A helical glutamine stood out at the binding site of the HTH arsR-type domain-containing protein from Gemmatimonadota, where it drew both aromatic packing and a cluster of hydrogen bonds from a 92-residue minibinder. All structures and outcomes described here were computed, and none was tested by experiment.

Target sequence: MPNTHLVRAIEPAALARAADIIKLLGHAERLKIVEVLENNAATVTEIQDALDLPQAIVSQHLAKMRGCDIVAARRDGNHVYYRIVEPKVHHILNCIRHCDT

Starting binder sequence: GLLKKLEKKAKKLKKEMKIFEKSKSVKESAEEILEIFLNSENFEEFKKKADALEEKSMKKATKDEKDDFDGLFDFMMNQGNEFFEQVKKENQ

Modelled complex:
Amino acid sequence: MPNTHLVRAIEPAALARAADIIKLLGHAERLKIVEVLENNAATVTEIQDALDLPQAIVSQHLAKMRGCDIVAARRDGNHVYYRIVEPKVHHILNCIRHCDT
Amino acid sequence: GLLKKLEKKAKKLKKEMKIFEKSKSVKESAEEILEIFLNSENFEEFKKKADALEEKSMKKATKDEKDDFDGLFDFMMNQGNEFFEQVKKENQ
């Protein structure tokens, strides 16, 4: 069904959510963290070791992403595992892999 | 002994936790969790007290402070676990 060729409106709430996700992931270190988490949950220490970042920096990024509901934490014994919970992250990573940038 | 190791680690942690201390409230919690660390004999004791402090801090946190508190407590919980695991290994 053609509407106007100029604009296909995105729902305001979806647009606001997407803007929040894009703003937060507009940081190379946060993109690398979600890349580490793409296929497996990981602890802060595992992320630190994979990316060679100071642990406090990793914790700070994870806190920001958790506050935006991009990642979630699950405690298992004395360890906390982080996983991606925002499906759009996978699409963003795929876009980056297949874009000419 | 244990106290000397705790004091050495606490000095390093004090420097590293500064990235979270953007408000007076978060700075106060950082000082409190460092004191809890110094007075803990094992990870279970540290974790119990740190979790209680986190709950208290989060109840009064402003929206702008929540990420800083979350990051601080995540960092300190992981560091506490690593420290006390290492102490266990050295005593074997």

That glutamine, target Gln55, lay against binder Phe75 and was hydrogen-bonded by binder Asn78, Gln79 and Glu82, all on helix 4. Binder helix 1 covered target Ala56, Ile57 and Gln60, while helix 3 reached target Arg75 and the loop carrying the target's own Asn78. In each trial, a script made a swap in the current lead, meaning the best design up to that point.

## Trial 1: Met77Gln

The Met77Gln swap replaced a methionine on binder helix 4 that only grazed target Arg75. The variant was predicted to bind about as well as the starting design, which remained the current lead. Glutamine made the same glancing contact, suggesting that this position was too peripheral for the added polarity to matter.

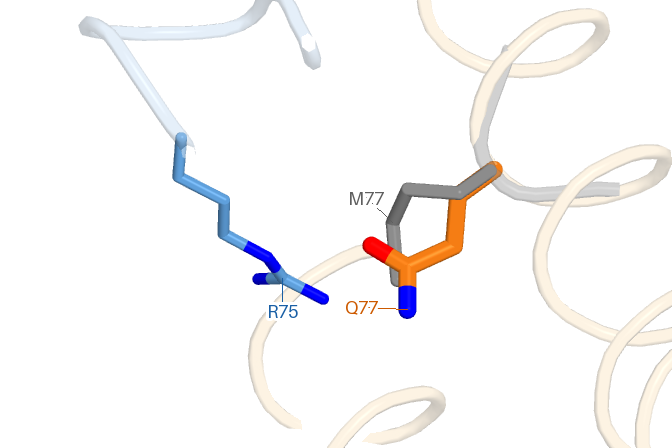
Met77Gln beside target Arg75, with the old side chain in gray, the new one in orange and the target in blue. Dashes in these pictures mark polar contacts in a single prediction; the text goes by what most predictions agree on, which may be fewer bonds.

## Trial 2: Phe37Tyr

Phe37, on binder helix 2, had no persistent contact with the target, and Phe37Tyr added a hydroxyl to its ring. The swap was computed to be unfavorable and was dropped. Tyrosine did not engage the target either, so the contacts did not explain the result; the hydroxyl may have disturbed the binder's own packing.

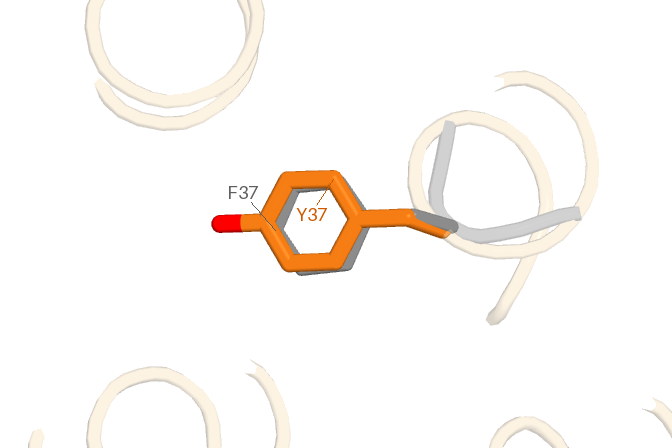
Phe37Tyr, with no target residue near enough to be drawn.

## Trial 3: Phe20Tyr

On binder helix 1, Phe20Tyr altered a ring that rested against target Ala56 and Gln60. This change was expected to reduce affinity greatly and was not kept. Tyrosine retained both contacts and added a hydrogen bond to the backbone of target Ala56. That bond probably failed to repay the cost of stripping water from the hydroxyl and fitting it against the target helix.

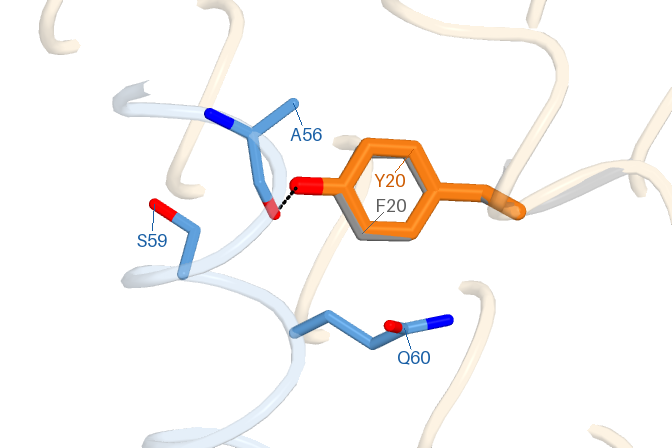
Phe20Tyr with target Ala56, Ser59 and Gln60.

## Trial 4: Phe75Leu

Phe75Leu put a branched aliphatic side chain in place of the helix 4 ring that lay over target Gln55 and Ala56. The variant was predicted to bind far worse and was discarded. Leucine touched the same residues, while binder Asp74 gained packing against target Ser59 and binder Gln79 against target Gln55. The smaller side chain presumably covered this patch less completely than a broad, flat ring.

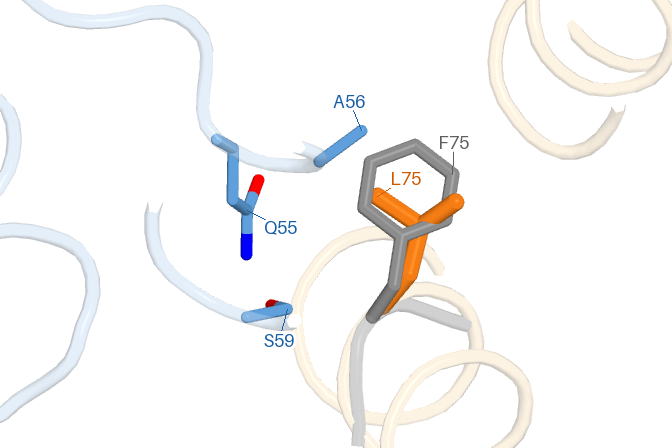
Phe75Leu facing target Gln55, Ala56 and Ser59.

## Trial 5: Phe75Met

Phe75Met exchanged the same ring, with its contacts to target Gln55 and Ala56, for a flexible thioether. It was computed to be strongly unfavorable, and phenylalanine stayed. Methionine held only target Ala56, and binder Glu82 lost its hydrogen bond to target Gln55, although binder Gln79 settled against that glutamine. Together with the leucine result, this suggested that hydrophobicity could not substitute for the ring's shape.

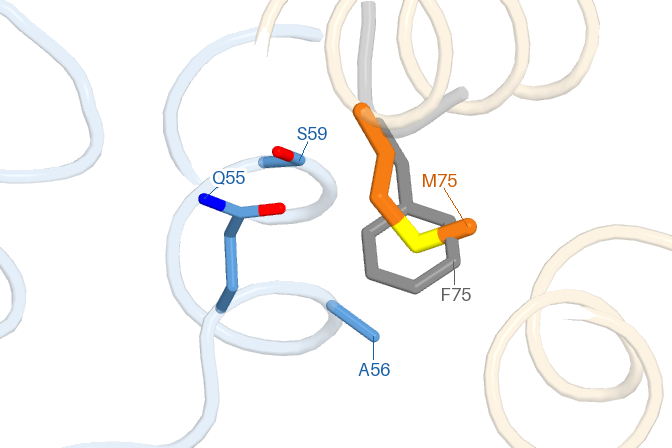
Phe75Met facing target Gln55, Ala56 and Ser59.

## Trial 6: Glu32Lys

Glu32Lys reversed a charge on binder helix 2, at a position with no lasting target contact. Predicted affinity was essentially unchanged, and the starting design remained the current lead. Lysine also stayed clear of the target, which probably explained the tolerance. Elsewhere, binder Asp70 lost its packing against target Arg66 at no evident cost.

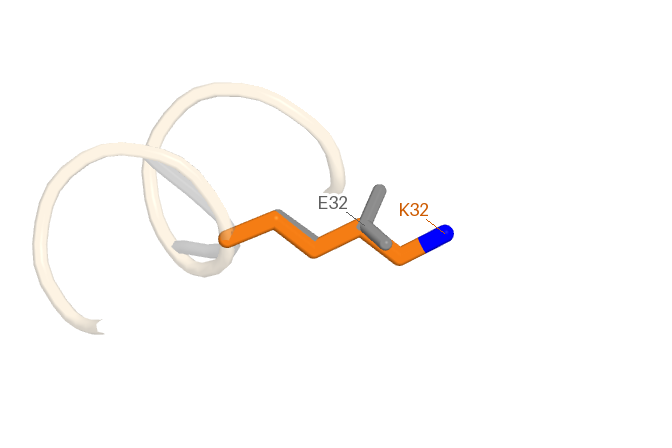
Glu32Lys, with no target residue within drawing range.

## Trial 7: Lys47Gln

Lys47, on binder helix 3, leaned against target Arg75, placing positive charges side by side, and Lys47Gln substituted a neutral amide. The swap was expected to enhance affinity, and the variant became the current lead.

Glutamine only brushed target Arg75 and Gly77, but binder Asp51 now formed a salt bridge with that arginine. Binder Asp74 also gained packing against target Tyr82, while binder Asp70 lost its packing against target Arg66. The likely benefit was electrostatic, with a repulsion removed and the arginine left free to pair with a carboxylate.

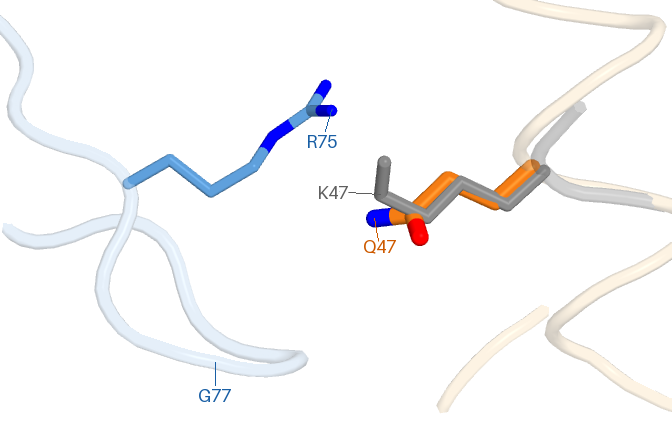
Lys47Gln near target Arg75 and Gly77.

## Trial 8: Gly71Ser

In the current lead, now carrying Gln47, Gly71Ser added a side chain where binder helix 4 skimmed target Ser59 and Ala63. The variant was predicted to bind much worse and was set aside. Serine pressed against target Gln60, binder Ile19 lost contact with target Ile57, and binder Lys22 no longer sat near target Lys64. Even this small addition may have crowded the interface and shifted helix 1.

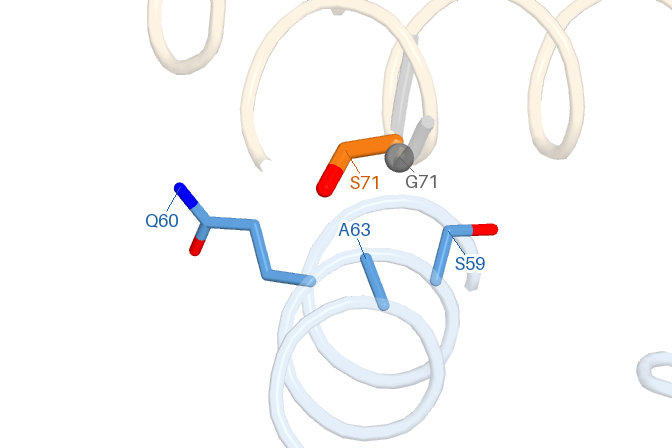
Gly71Ser among target Ser59, Gln60 and Ala63.

## Trial 9: Asn81Gln

Asn81, on binder helix 4, lay against target Asn78 and hydrogen-bonded to its backbone. Lengthening it by a methylene through Asn81Gln was computed to be highly unfavorable, so asparagine was retained. Glutamine still touched target Asn78 but traded the backbone bond for one to target His79. The shorter amide apparently had the reach needed to hold this loop by its main chain.

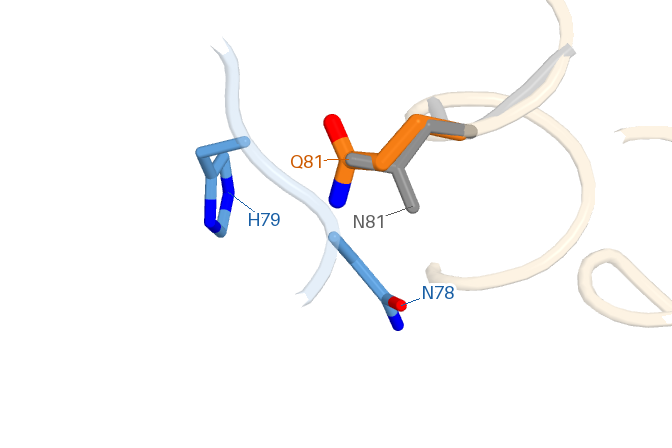
Asn81Gln beside target Asn78 and His79.

## Trial 10: Glu82Lys

Glu82Lys reversed the charge of a helix 4 residue that hydrogen-bonded to target Thr45 and Gln55. The swap was expected to reduce affinity and was not carried forward. Lysine bonded to target Gln48 and Gln55 but merely rested against Thr45. Target Gln55 also gained a backbone hydrogen bond involving binder Phe75 and packing from binder Gln79. These additions seemingly did not make up for losing a carboxylate acceptor at target Thr45.

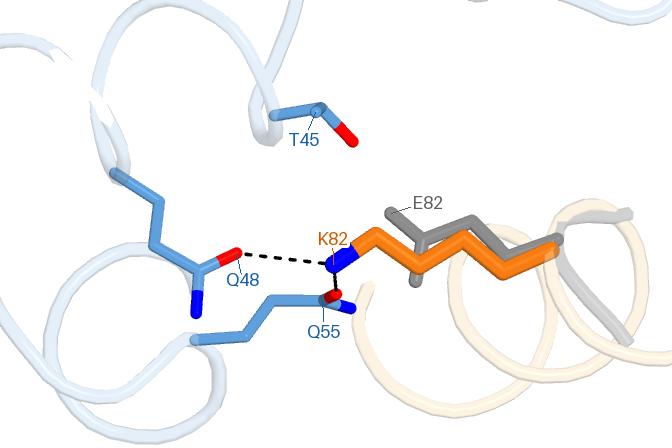
Glu82Lys with target Thr45, Gln48 and Gln55.

## Trial 11: Phe43Leu

On binder helix 3, Phe43Leu removed a ring that sat against target Asn78. Binding was predicted to be far worse, and the current lead stood. Leucine hardly reached that asparagine, binder Asn81 lost its packing there, and binder Glu82 lost its hydrogen bond to target Gln55. Binder Glu85 gained a hydrogen bond to target Asn78, and binder Gln79 gained packing against target Gln55. The ring probably supported the target loop and helped to position helix 4.

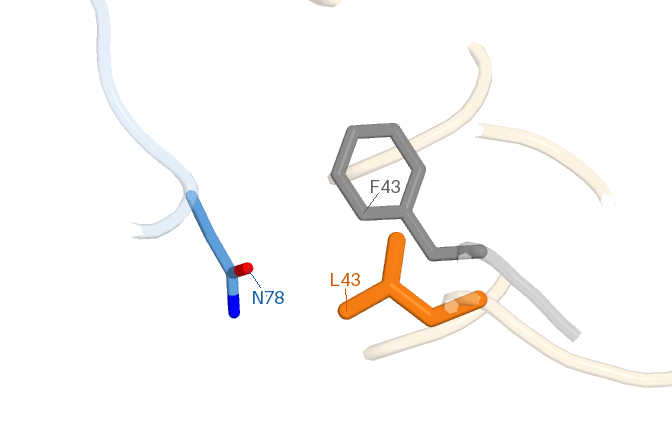
Phe43Leu next to target Asn78.

## Trial 12: Asp74Leu

Asp74, on binder helix 4, made both hydrogen bonds and packing contacts with target Ser59 and Tyr82. The Asp74Leu swap was computed to be roughly neutral and was not adopted. Leucine lost the bonds but nestled against target Val44, Ser59, Leu62 and Tyr82. The surroundings were thus partly hydrophobic, and the gains and costs of a bulky nonpolar group appeared to cancel.

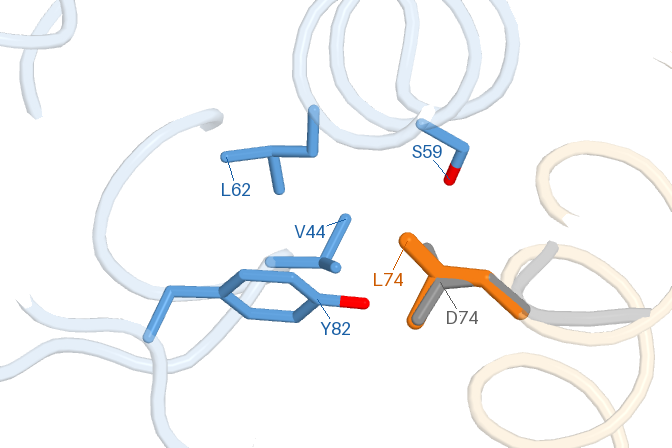
Asp74Leu among target Val44, Ser59, Leu62 and Tyr82.

## Trial 13: Asp74Ala

Asp74Ala cut the same aspartate, hydrogen-bonded to target Ser59 and Tyr82, back to a methyl group. The variant was predicted to bind better and became the current lead, carrying Lys47Gln+Asp74Ala.

Alanine made only faint contact with those two residues, so new contacts did not account for the gain. Plausibly, it avoided the cost of partly burying a charge and also favored the helix. Leucine had removed the charge too, but its bulk may have offset that advantage.

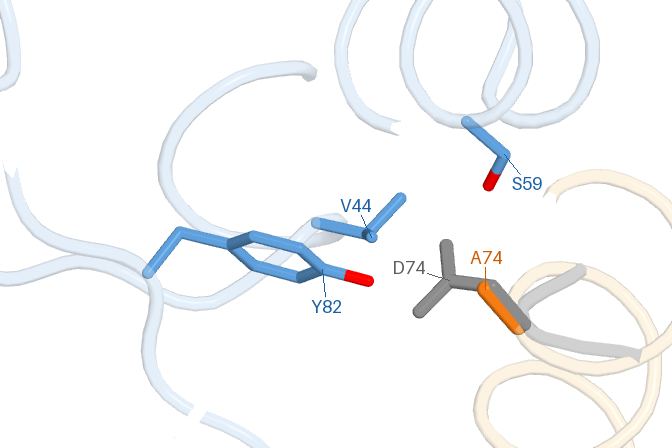
Asp74Ala with target Val44, Ser59 and Tyr82.

## Trial 14: Lys24Glu

Lys24Glu replaced a basic residue on binder helix 2, one without any sustained target contact, with an acidic one. Affinity was expected to stay about the same, and the swap was not retained. Glutamate found no partner on the target either, consistent with a position whose charge mattered little to the interface.

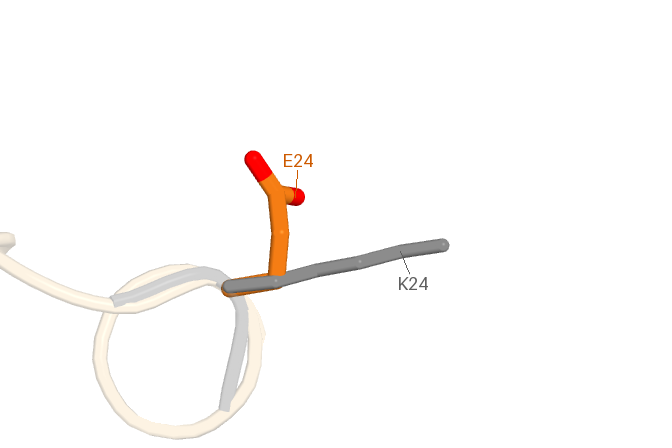
Lys24Glu, with no target residue close enough to appear.

## Trial 15: Gly80Thr

Gly80 lay on binder helix 4 but made no regular contact with the target, and Gly80Thr gave it a branched side chain. The computed effect was negligible, leaving the current lead in place. Threonine likewise did not engage the target. Unlike binder Gly71, this glycine apparently had room around it for something larger.

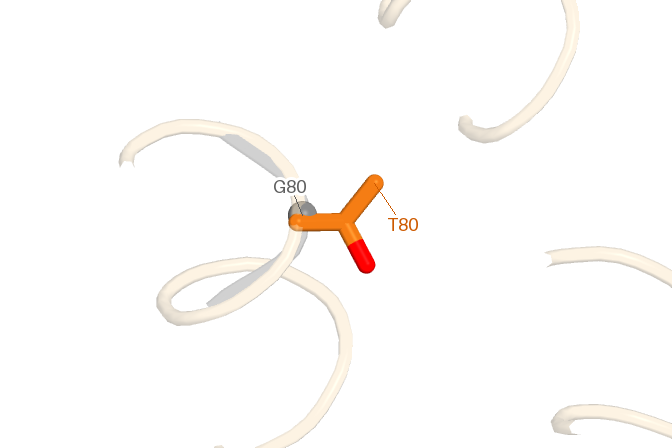
Gly80Thr, with no target residue near enough to be shown.

## Trial 16: Glu16Gly

Glu16Gly removed a helix 1 side chain that only lightly touched target Ala56. The variant was predicted to bind worse and was dropped. Glycine kept the same marginal contact, so the interface offered no direct explanation. Its flexibility may have loosened the helix that presented binder Ile19 and Phe20.

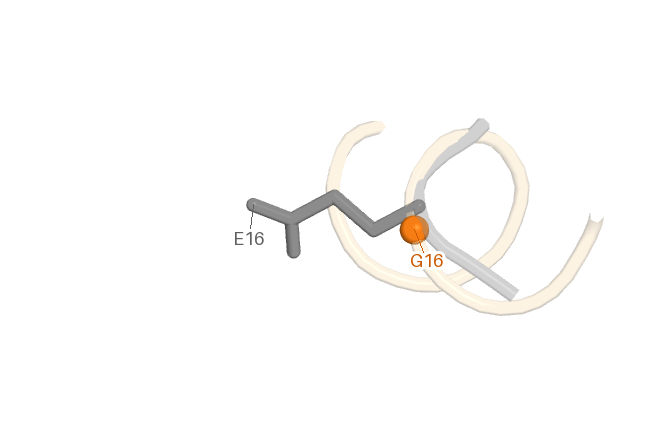
Glu16Gly near target Ala56.

## Trial 17: Gly71Ser

Gly71Ser was applied to the current lead carrying Ala74, in which the helix 4 glycine still just skirted target Ser59 and Ala63. It was computed to be unfavorable, and glycine stayed. Serine again met target Gln60, and binder Ile19 again lost target Ile57, this time gaining a backbone hydrogen bond with target Gln60. Although the penalty was milder than before, the recurring pattern supported crowding as the cause.

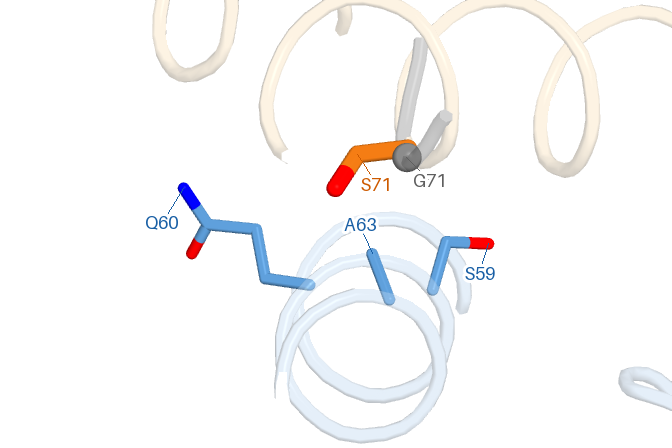
Gly71Ser with target Ser59, Gln60 and Ala63.

## Trial 18: Ile19Met

Ile19, on binder helix 1, fitted against target Ala56, Ile57 and Gln60. Replacing it with an unbranched chain, as Ile19Met, was expected to reduce affinity, and the swap was not kept. Methionine reached the same residues, leaving the loss unexplained by contacts alone. The stiffer isoleucine may have matched the surface more closely and given up less freedom on binding.

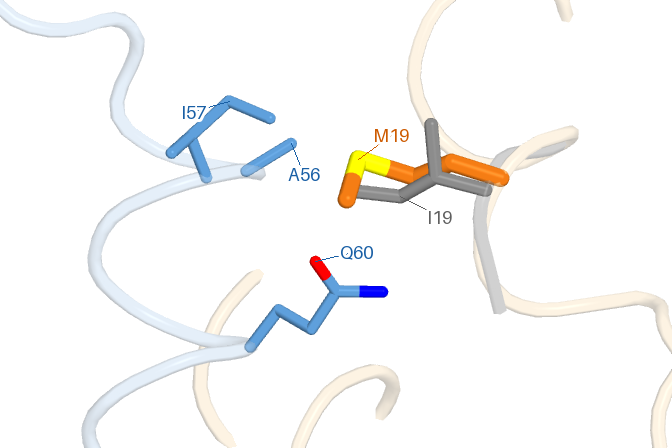
Ile19Met against target Ala56, Ile57 and Gln60.

## Trial 19: Glu16Asp

Glu16Asp shortened the helix 1 glutamate that grazed target Ala56, preserving its charge. The variant was predicted to bind comparably and did not replace the current lead. Aspartate made a similarly slight contact. Set beside the glycine result, this suggested that keeping a side chain, or its negative charge, mattered more than its length.

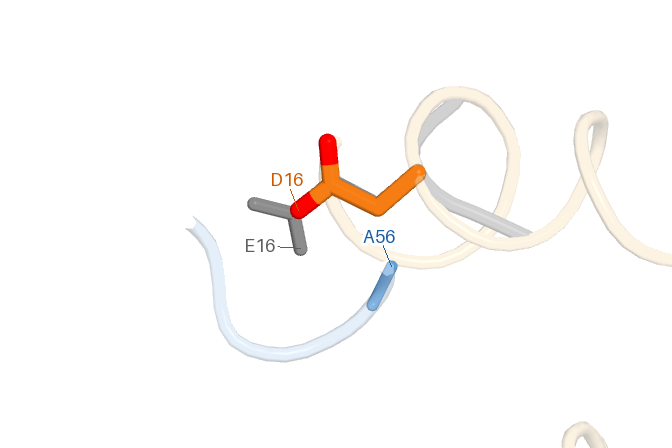
Glu16Asp near target Ala56.

## The final design and the target's preferences

The best design overall carried Lys47Gln+Asp74Ala. It was predicted to bind far better than the starting design, and its interface was modelled with confidence. In that model, binder Gln47 rested against target Arg75, alongside the salt bridge from binder Asp51.

Final binder sequence: GLLKKLEKKAKKLKKEMKIFEKSKSVKESAEEILEIFLNSENFEEFQKKADALEEKSMKKATKDEKDDFDGLFAFMMNQGNEFFEQVKKENQ

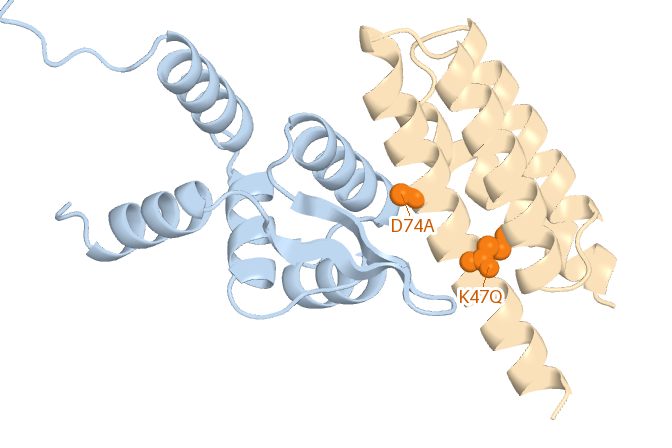
The whole final complex, with the target in pale blue, the binder in pale orange and the side chains that differ from the start as orange spheres.

The predictions favored a closely fitted nonpolar patch over target Gln55, Ala56, Ile57 and Gln60, built from a branched isoleucine at binder position 19 and phenylalanines at 20 and 75. The target's Asn78 loop was best served by an aromatic ring at binder position 43 and a short amide at 81. At target Thr45 and Gln55, glutamate was preferred to lysine at binder position 82. The hydrogen bonds from binder Asn78 and Gln79, and the salt bridge from binder Asp70 to target Arg66, were present in the final model, although those positions were never varied.

Near target Arg75, the models preferred a neutral residue at binder position 47, with the acidic Asp51 available to pair with the arginine. Along binder helix 4, they favored small residues: glycine at 71 and alanine at 74. Binder positions 24, 32, 77 and 80 tolerated the swaps tried, as did position 16 when it stayed acidic.

The predictions disfavored a positive charge beside target Arg75, added bulk at binder position 71, glycine at 16, hydroxyls on binder Phe20 or Phe37, and aliphatic replacements for binder Phe43 or Phe75. Extra contacts alone were a poor guide to predicted affinity, which appeared to depend more on preserving side-chain shape and removing poorly placed charges.